# Reading a nanobody interface with ribonuclease P protein component 1

The target is ribonuclease P protein component 1 from a Candidatus Lokiarchaeota archaeon, a subunit of the enzyme that trims precursor tRNAs. The sequence used may cover just one domain.

Target sequence: MKIKPRNIINQKLIGLRVQVLSVHNNLPKWEGLIIDETKNLFIISEKNKKKEIRIPKNGNLFRFYVKNKIIEVNGSLLIGRPEYRIKMKRKY

The binder is a 120-residue nanobody (VHH), numbered sequentially along its chain rather than by an antibody scheme.

Starting nanobody: QVQLQESGGGLVQAGGSLRLSCAASGSTSSITSMGWYRQAPGKEREFVAGINRSGNTRYADSVKGRFTISRDNDTVYLQMNSLKPEDTAVYYCAAEIREGGYASLVIEYWGQGTQVTVSS

Predicted starting complex, target first:
Amino acid sequence: MKIKPRNIINQKLIGLRVQVLSVHNNLPKWEGLIIDETKNLFIISEKNKKKEIRIPKNGNLFRFYVKNKIIEVNGSLLIGRPEYRIKMKRKY
Amino acid sequence: QVQLQESGGGLVQAGGSLRLSCAASGSTSSITSMGWYRQAPGKEREFVAGINRSGNTRYADSVKGRFTISRDNDTVYLQMNSLKPEDTAVYYCAAEIREGGYASLVIEYWGQGTQVTVSS
Repeated sequence: MKIKPRNIINQKLIGLRVQVLSVHNNLPKWEGLIIDETKNLFIISEKNKKKEIRIPKNGNLFRFYVKNKIIEVNGSLLIGRPEYRIKMKRKY
Repeated sequence: QVQLQESGGGLVQAGGSLRLSCAASGSTSSITSMGWYRQAPGKEREFVAGINRSGNTRYADSVKGRFTISRDNDTVYLQMNSLKPEDTAVYYCAAEIREGGYASLVIEYWGQGTQVTVSS
């Protein structure tokens, strides 16, 4: 399935490269690979560093790098355990 | 479409200063932010500094206190002070626009890059 803005909330996100921005200023704060996900958090392996960071879904914008696209999603729309979020009906 | 043109790169001794400029042309009213990235040989391109439409700025930790980003209309500047050999890289200007609703495509435009070389 081709990842698009309409279906990003239903996708497996572990392994994707991501940039994280504050909803307040839309400028990059962190970037790296998503290595794990909980209901409220992403666990990200930070670029150029040997550490993992825990990033709340709420209060942040997430830019997923998917092939030749960058899809930006408000983290509030990604709340939920991954096994449920992937199976959710799309409203669009 | 947006076109970006960088200028101001060059060779400078450690401790010196350079000022980079990036002029945007084309459909510039849709730009949501502009910034600078850099890429040293054998390394990935990395974020240096950014500025949004409201004038908010953000810097990579490695350049805080030494670099200053500013914007005048469709031109963005990067003042680079106290330059170090590790700042040697090709510096790329970037601009972003967004398309779509609650989940957006972010479209990035890039300049061709300008070389900055800092000698010891």

The site on the target includes strand residues R63 and I70 through N74, a loop running from H24 to P28, the loop residues P5 and K47, and helical L77. All structures and binding changes here are computed, and none is confirmed by experiment.

Each variant is built on the baseline, the best design so far, and compared with it. Mutations are always in the nanobody.

## 1. Y102L

Problem: Y102, in CDR3, lies against target L77 and Y92. What does Y102L do?

Solution: Predicted binding is stronger, and this variant becomes the baseline. Leucine keeps the L77 contact and gives up Y92. A smaller side chain may fit beside the helix more easily than an aromatic ring.

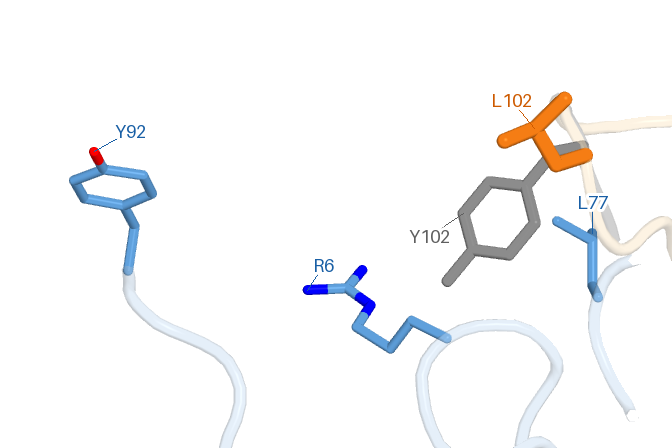
Y102L near target L77 and Y92, with the old side chain gray, the new one orange and target residues blue. Here and below, any dashes link polar atoms that lie close in one sampled model; the discussion ignores those that don't recur across predictions.

## 2. A103I

Problem: A103, in CDR3, touches target P5. How does A103I compare?

Solution: The calculation favors it, so it joins the baseline. Isoleucine reaches target V73 and L77 as well as P5, probably filling nonpolar space that alanine leaves empty. Nanobody L102 also gains contact with target N74, including a backbone hydrogen bond, and framework Y37 gains a hydrogen bond to target Q19.

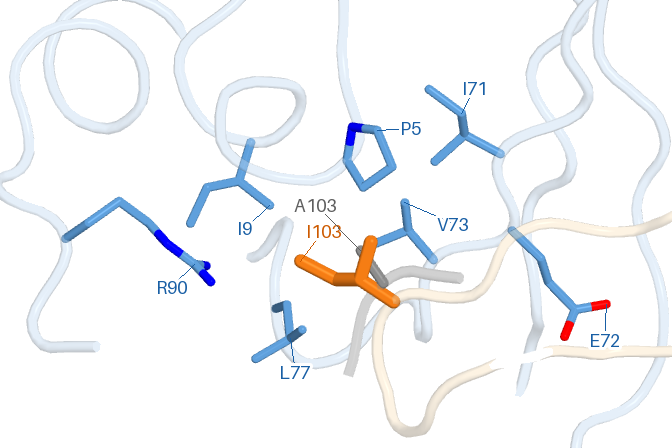
A103I with target P5, V73 and L77.

## 3. R58S/L102F/I103T/S104T

Problem: R58, in CDR2, contacts target L27, P28 and K29. In CDR3, L102 meets target N74 and L77, I103 meets P5, V73 and L77, and S104 pairs its backbone with E72. What follows from R58S/L102F/I103T/S104T?

Solution: Predicted affinity decreases sharply, and the baseline stands. S58 retains only L27, and F102 loses the N74 backbone bond. T103 hydrogen-bonds to the P5 backbone and reaches I8 but leaves L77, while T104 stays paired. Looser packing around L77 may contribute, though no single mutation can be blamed.

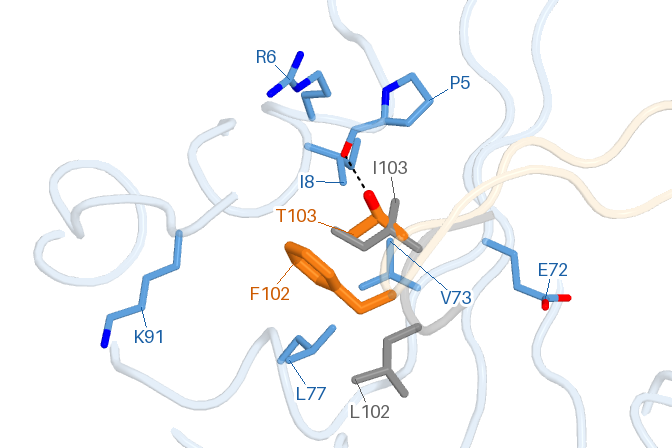
I103T and L102F with target P5, I8, V73 and L77.

## 4. R58K

Problem: R58 rests along target L27, P28 and K29. What happens with R58K, which keeps the positive charge?

Solution: The variant is predicted to bind worse and is dropped. Lysine keeps L27 and P28 but loses K29. In the framework, Y37 loses its bond to target Q19 and E44 its packing against target K47. Charge alone evidently does not reproduce arginine's fit, but the contacts leave the cause unclear.

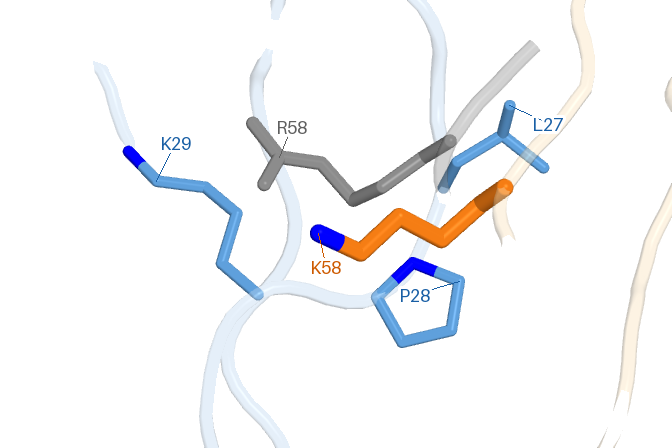
R58K beside target L27, P28 and K29.

## 5. I51P/N56D/L102Y/S104I

Problem: In CDR2, I51 grazes target L27 and N56 contacts target N25. L102 and S104 bond through their backbones to target N74 and E72. How does I51P/N56D/L102Y/S104I fare?

Solution: It is strongly disfavored by the calculation and set aside. P51 and D56 make no lasting contact, Y102 trades N74 and L77 for Y92, and I104 stays paired. Several framework contacts also disappear. The losses seem spread across the interface, and their causes cannot be separated.

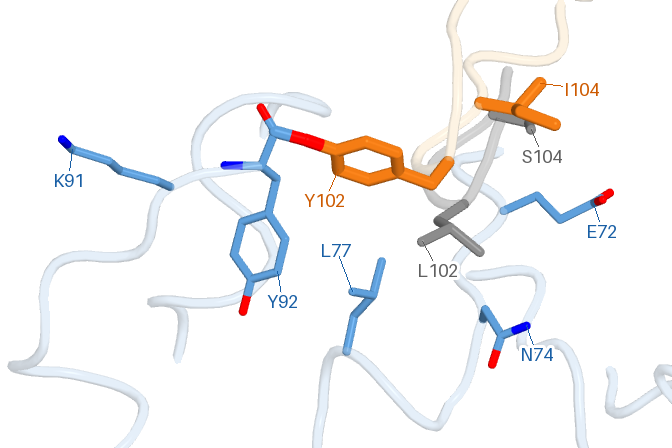
L102Y and S104I with target E72, N74, L77 and Y92.

## 6. I103W

Problem: I103 sits among target P5, V73 and L77. What is the effect of I103W?

Solution: Predicted binding is much weaker, so isoleucine stays. The complex cannot be modelled reliably, leaving no new contacts to interpret. Tryptophan is probably too large for the space.

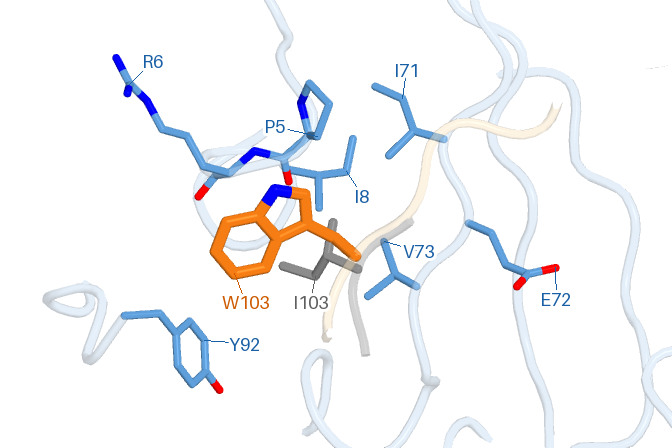
I103W near target P5, I8 and V73.

## 7. L102D

Problem: L102 touches target N74 and L77 and bonds to the N74 backbone. What does a negative charge, L102D, do here?

Solution: It is predicted to be tolerated, with no clear gain, and leucine remains. Aspartate keeps the same contacts. Since the two residues branch alike, modest size and backbone placement may matter more here than hydrophobicity.

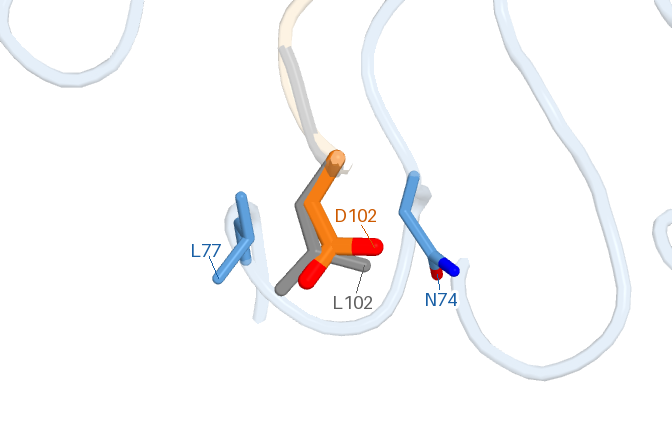
L102D beside target N74 and L77.

## 8. I103R

Problem: The neighbors of I103 on the target are P5, V73 and L77. How does I103R perform?

Solution: This mutation is predicted to be severely damaging and is not kept. No dependable binding arrangement emerges. A long, charged side chain likely suits this nonpolar patch poorly.

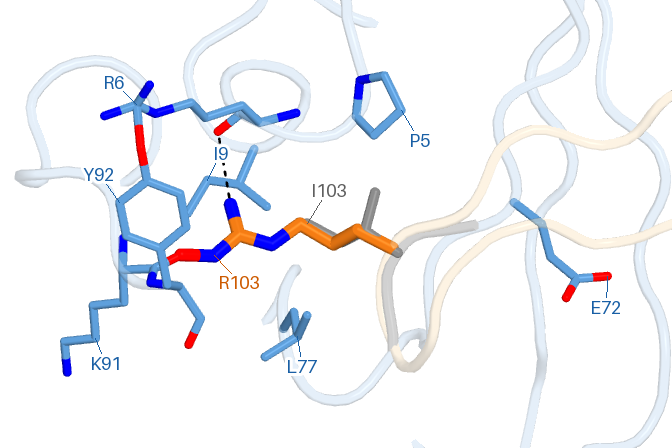
I103R near target P5, R6 and L77.

## 9. L105I

Problem: L105, in CDR3, leans on target P5. What changes with L105I?

Solution: Predicted affinity is essentially unchanged, and the baseline keeps leucine. Isoleucine touches P5 too, suggesting that either aliphatic shape can cover the proline ring.

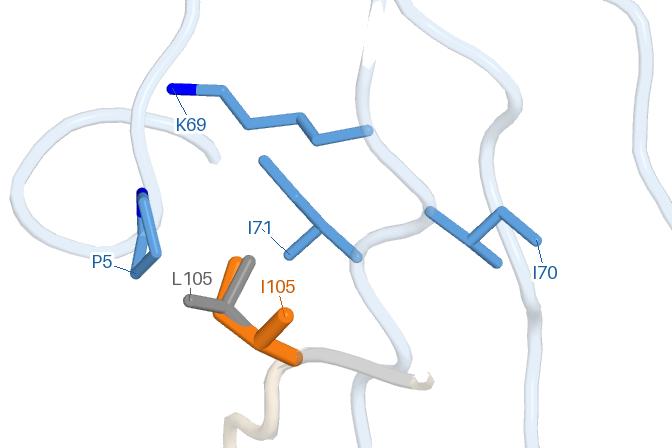
L105I with target P5, K69 and I71.

## 10. N56Q

Problem: N56 lies against target N25. What comes of lengthening it with N56Q?

Solution: The mutation is predicted to be advantageous and enters the baseline. Glutamine contacts the same N25. Its extra methylene may let the amide settle more comfortably, but no new contact accounts for the gain.

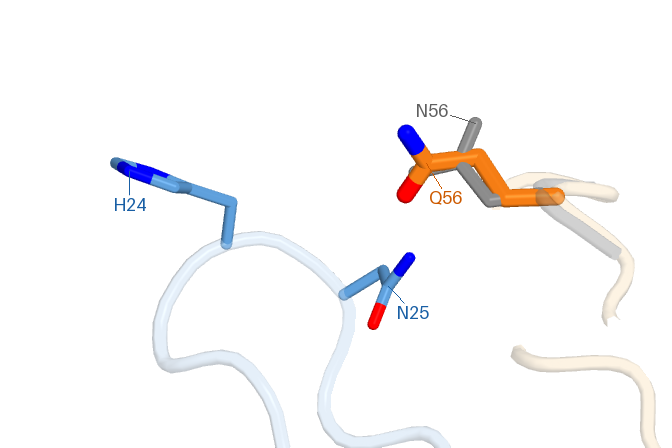
N56Q beside target H24 and N25.

## 11. V106E

Problem: V106, in CDR3, nestles against target R63, I70 and E72 and pairs its backbone with I70. What does V106E bring?

Solution: The variant is predicted to bind far worse and is discarded. The model gives no trustworthy placement on the target. Although R63 offers an opposite charge, glutamate would probably sit close to E72 and sacrifice nonpolar packing against I70.

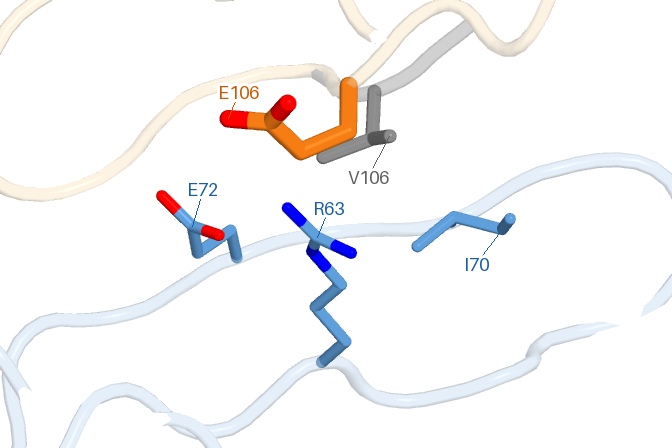
V106E with target R63, I70 and E72.

## 12. S54R

Problem: S54, in CDR2, has no consistent contact with the target. How does S54R compare?

Solution: Predicted binding is about the same, so the baseline is unchanged. Arginine only brushes target H24, apparently too lightly to matter.

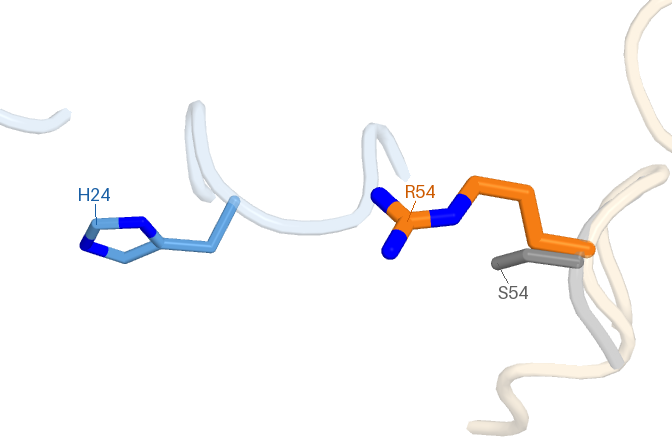
S54R near target H24.

## 13. S33T/S54R/R58A/S104A

Problem: S33, in CDR1, skims target N26 and L27, while S54 makes no regular contact. R58 now touches target L27 and K29, and S104 pairs with target E72. What results from S33T/S54R/R58A/S104A?

Solution: Predicted affinity increases, and all four mutations are carried forward. T33 settles against L27, R54 hydrogen-bonds to the target H24 backbone, A58 keeps L27, and A104 stays paired. A snugger fit around the target loop is plausible. The gain belongs to the combination, since S54R alone makes little difference and the others are not tested singly.

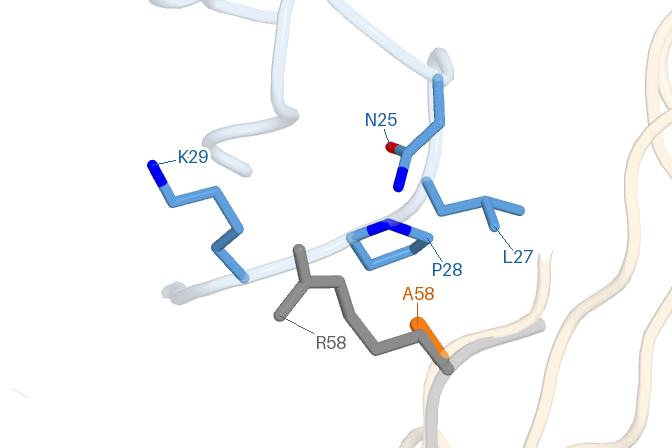
R58A with target L27, P28 and K29.

## 14. N52H

Problem: N52, in CDR2, hydrogen-bonds to the backbone of target N25. What happens with N52H?

Solution: The calculation disfavors it heavily, and asparagine is retained. Histidine loses the bond and only grazes target N25, N26 and L27. Nanobody T33 also lets go of L27, and R54 loses its H24 bond. The compact amide probably positions the target loop for these neighbors in a way the ring cannot.

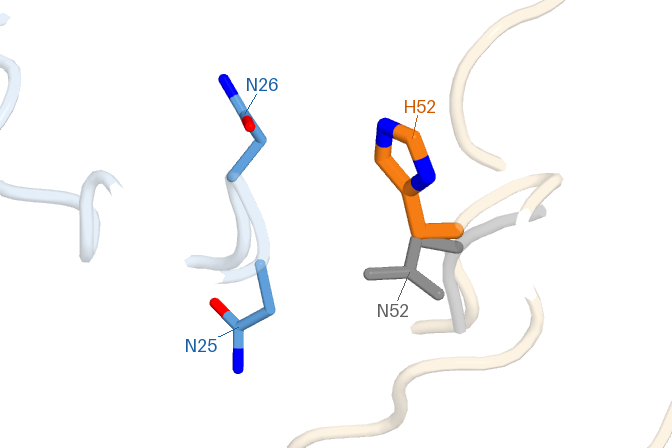
N52H beside target N25 and N26.

## 15. A104I

Problem: A104 forms a backbone hydrogen bond with target E72. What does A104I do?

Solution: Predicted binding is weaker, so alanine stays. The E72 bond survives, but nanobody L102 loses its hold on target N74, and R98 no longer nestles against E72. The added bulk may nudge the surrounding CDR3 out of place.

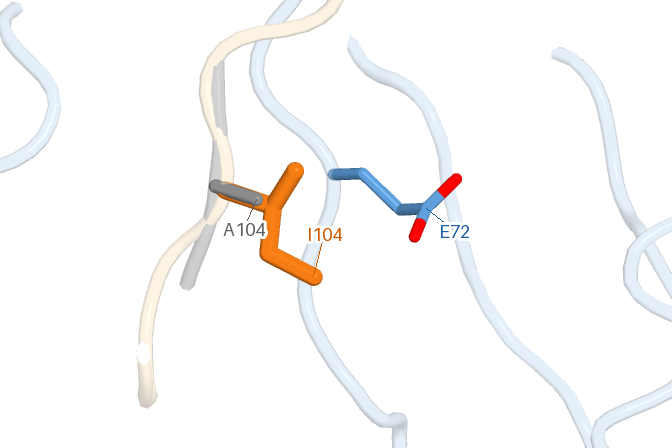
A104I beside target E72.

## 16. G50P/N52L/E96R/R98M

Problem: In CDR2, G50 lightly touches target L27 and N52 bonds to target N25. In CDR3, E96 and R98 form salt bridges with target R63 and E72, respectively. How does G50P/N52L/E96R/R98M fare?

Solution: Predicted affinity decreases steeply, and the variant is dropped. P50 reaches target P28, but L52 loses the N25 bond. R96 puts a positive charge near R63, and M98 touches E72 without a salt bridge. The lost polar pairings and the repulsion probably all contribute, in unknown shares.

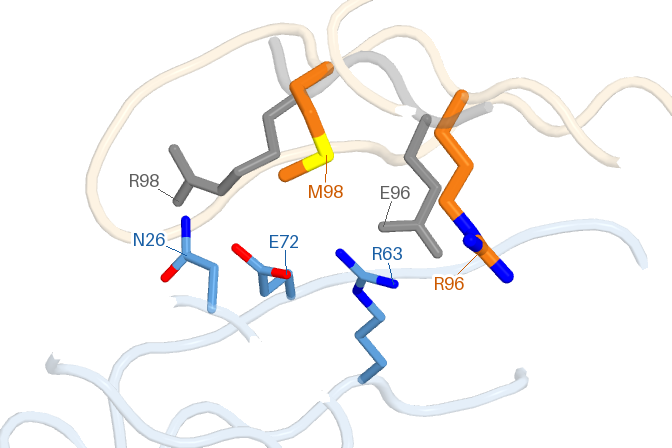
R98M and E96R with target N26, R63 and E72.

## 17. T57V

Problem: T57, in CDR2, makes only glancing contact with target L27. What is the effect of T57V?

Solution: The calculation shows no real preference, and threonine remains. Valine's contact with L27 is just as faint, so the hydroxyl seems to add little to the interface.

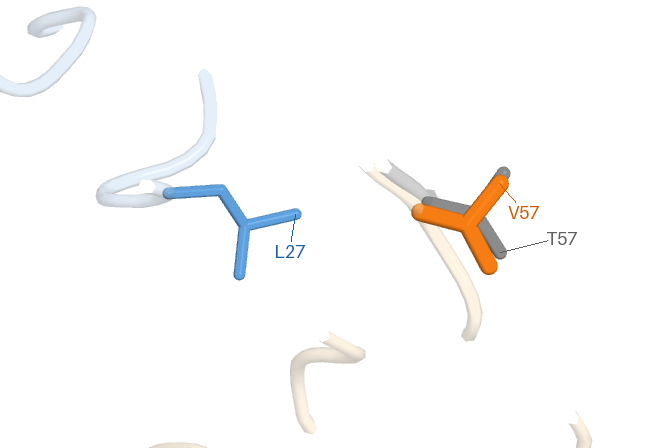
T57V near target L27.

## 18. I51R/R54H/R98L/A104G

Problem: I51 grazes target L27, R54 bonds to the target H24 backbone, and both R98 and A104 engage target E72. What follows from I51R/R54H/R98L/A104G?

Solution: This variant is predicted to bind worse, leaving the baseline in place. R51 stays marginal and G104 stays paired, but H54 loses H24 and L98 loses the salt bridge. Nanobody T33 also slips off L27. The missing polar bonds are plausible causes, though neither is isolated.

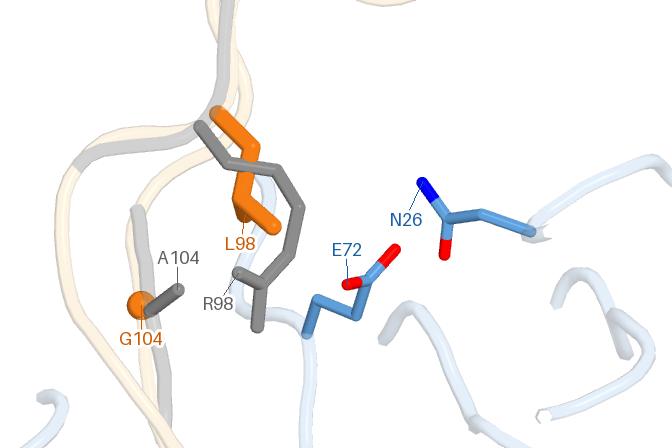
A104G and R98L with target N26 and E72.

## 19. T57I

Problem: T57 sits at the edge of target L27. How does the larger side chain of T57I compare?

Solution: It is predicted to be tolerated without benefit and is not adopted. Isoleucine still only skims L27, and framework E44 gains a backbone hydrogen bond to target N48. As with valine, position 57 appears peripheral.

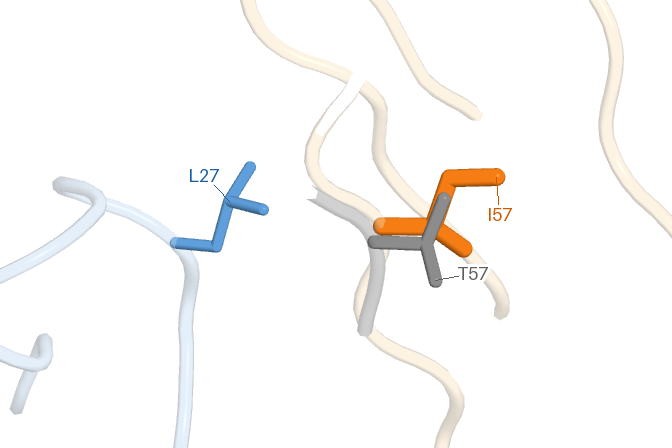
T57I near target L27.

## The resulting design

The best design is variant 13, which carries S33T/S54R/N56Q/R58A/Y102L/A103I/S104A relative to the start. It is predicted to bind far better than the starting nanobody, and its interface is modelled with confidence.

Final nanobody: QVQLQESGGGLVQAGGSLRLSCAASGSTSSITTMGWYRQAPGKEREFVAGINRRGQTAYADSVKGRFTISRDNDTVYLQMNSLKPEDTAVYYCAAEIREGGLIALVIEYWGQGTQVTVSS

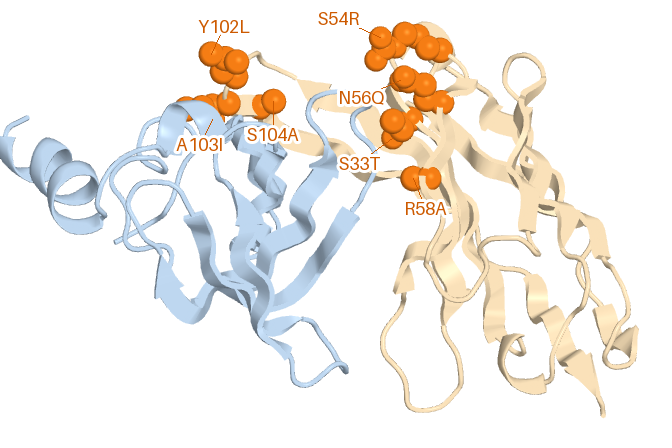
The final complex, with the target pale blue, the nanobody pale orange and side chains that differ from the start as orange spheres.

## What this target wants from a binder

The predictions favor a CDR3 that runs along the target strand, with the backbones of nanobody positions 102, 104 and 106 bonded to target N74, E72 and I70. Position 103 does best with isoleucine, which covers target P5, V73 and L77, and position 106 with valine. Position 102 accepts leucine or aspartate, position 104 suits a small residue, and position 105 takes leucine or isoleucine. Nanobody E96 and R98 complement target R63 and E72, although their salt bridges are altered only alongside other mutations.

At the target's H24 to P28 loop, the calculations favor asparagine at nanobody position 52 and glutamine at 56. T33, R54 and A58 are favored as a set with A104, while position 57 is permissive. Framework Y37, E44, R45 and F47 add contacts with target Q19, K47 and P28.

The largest predicted penalties from single mutations come from tryptophan or arginine at 103, glutamate at 106 and histidine at 52. The predictions also argue against tyrosine at 102, isoleucine at 104 and lysine at 58.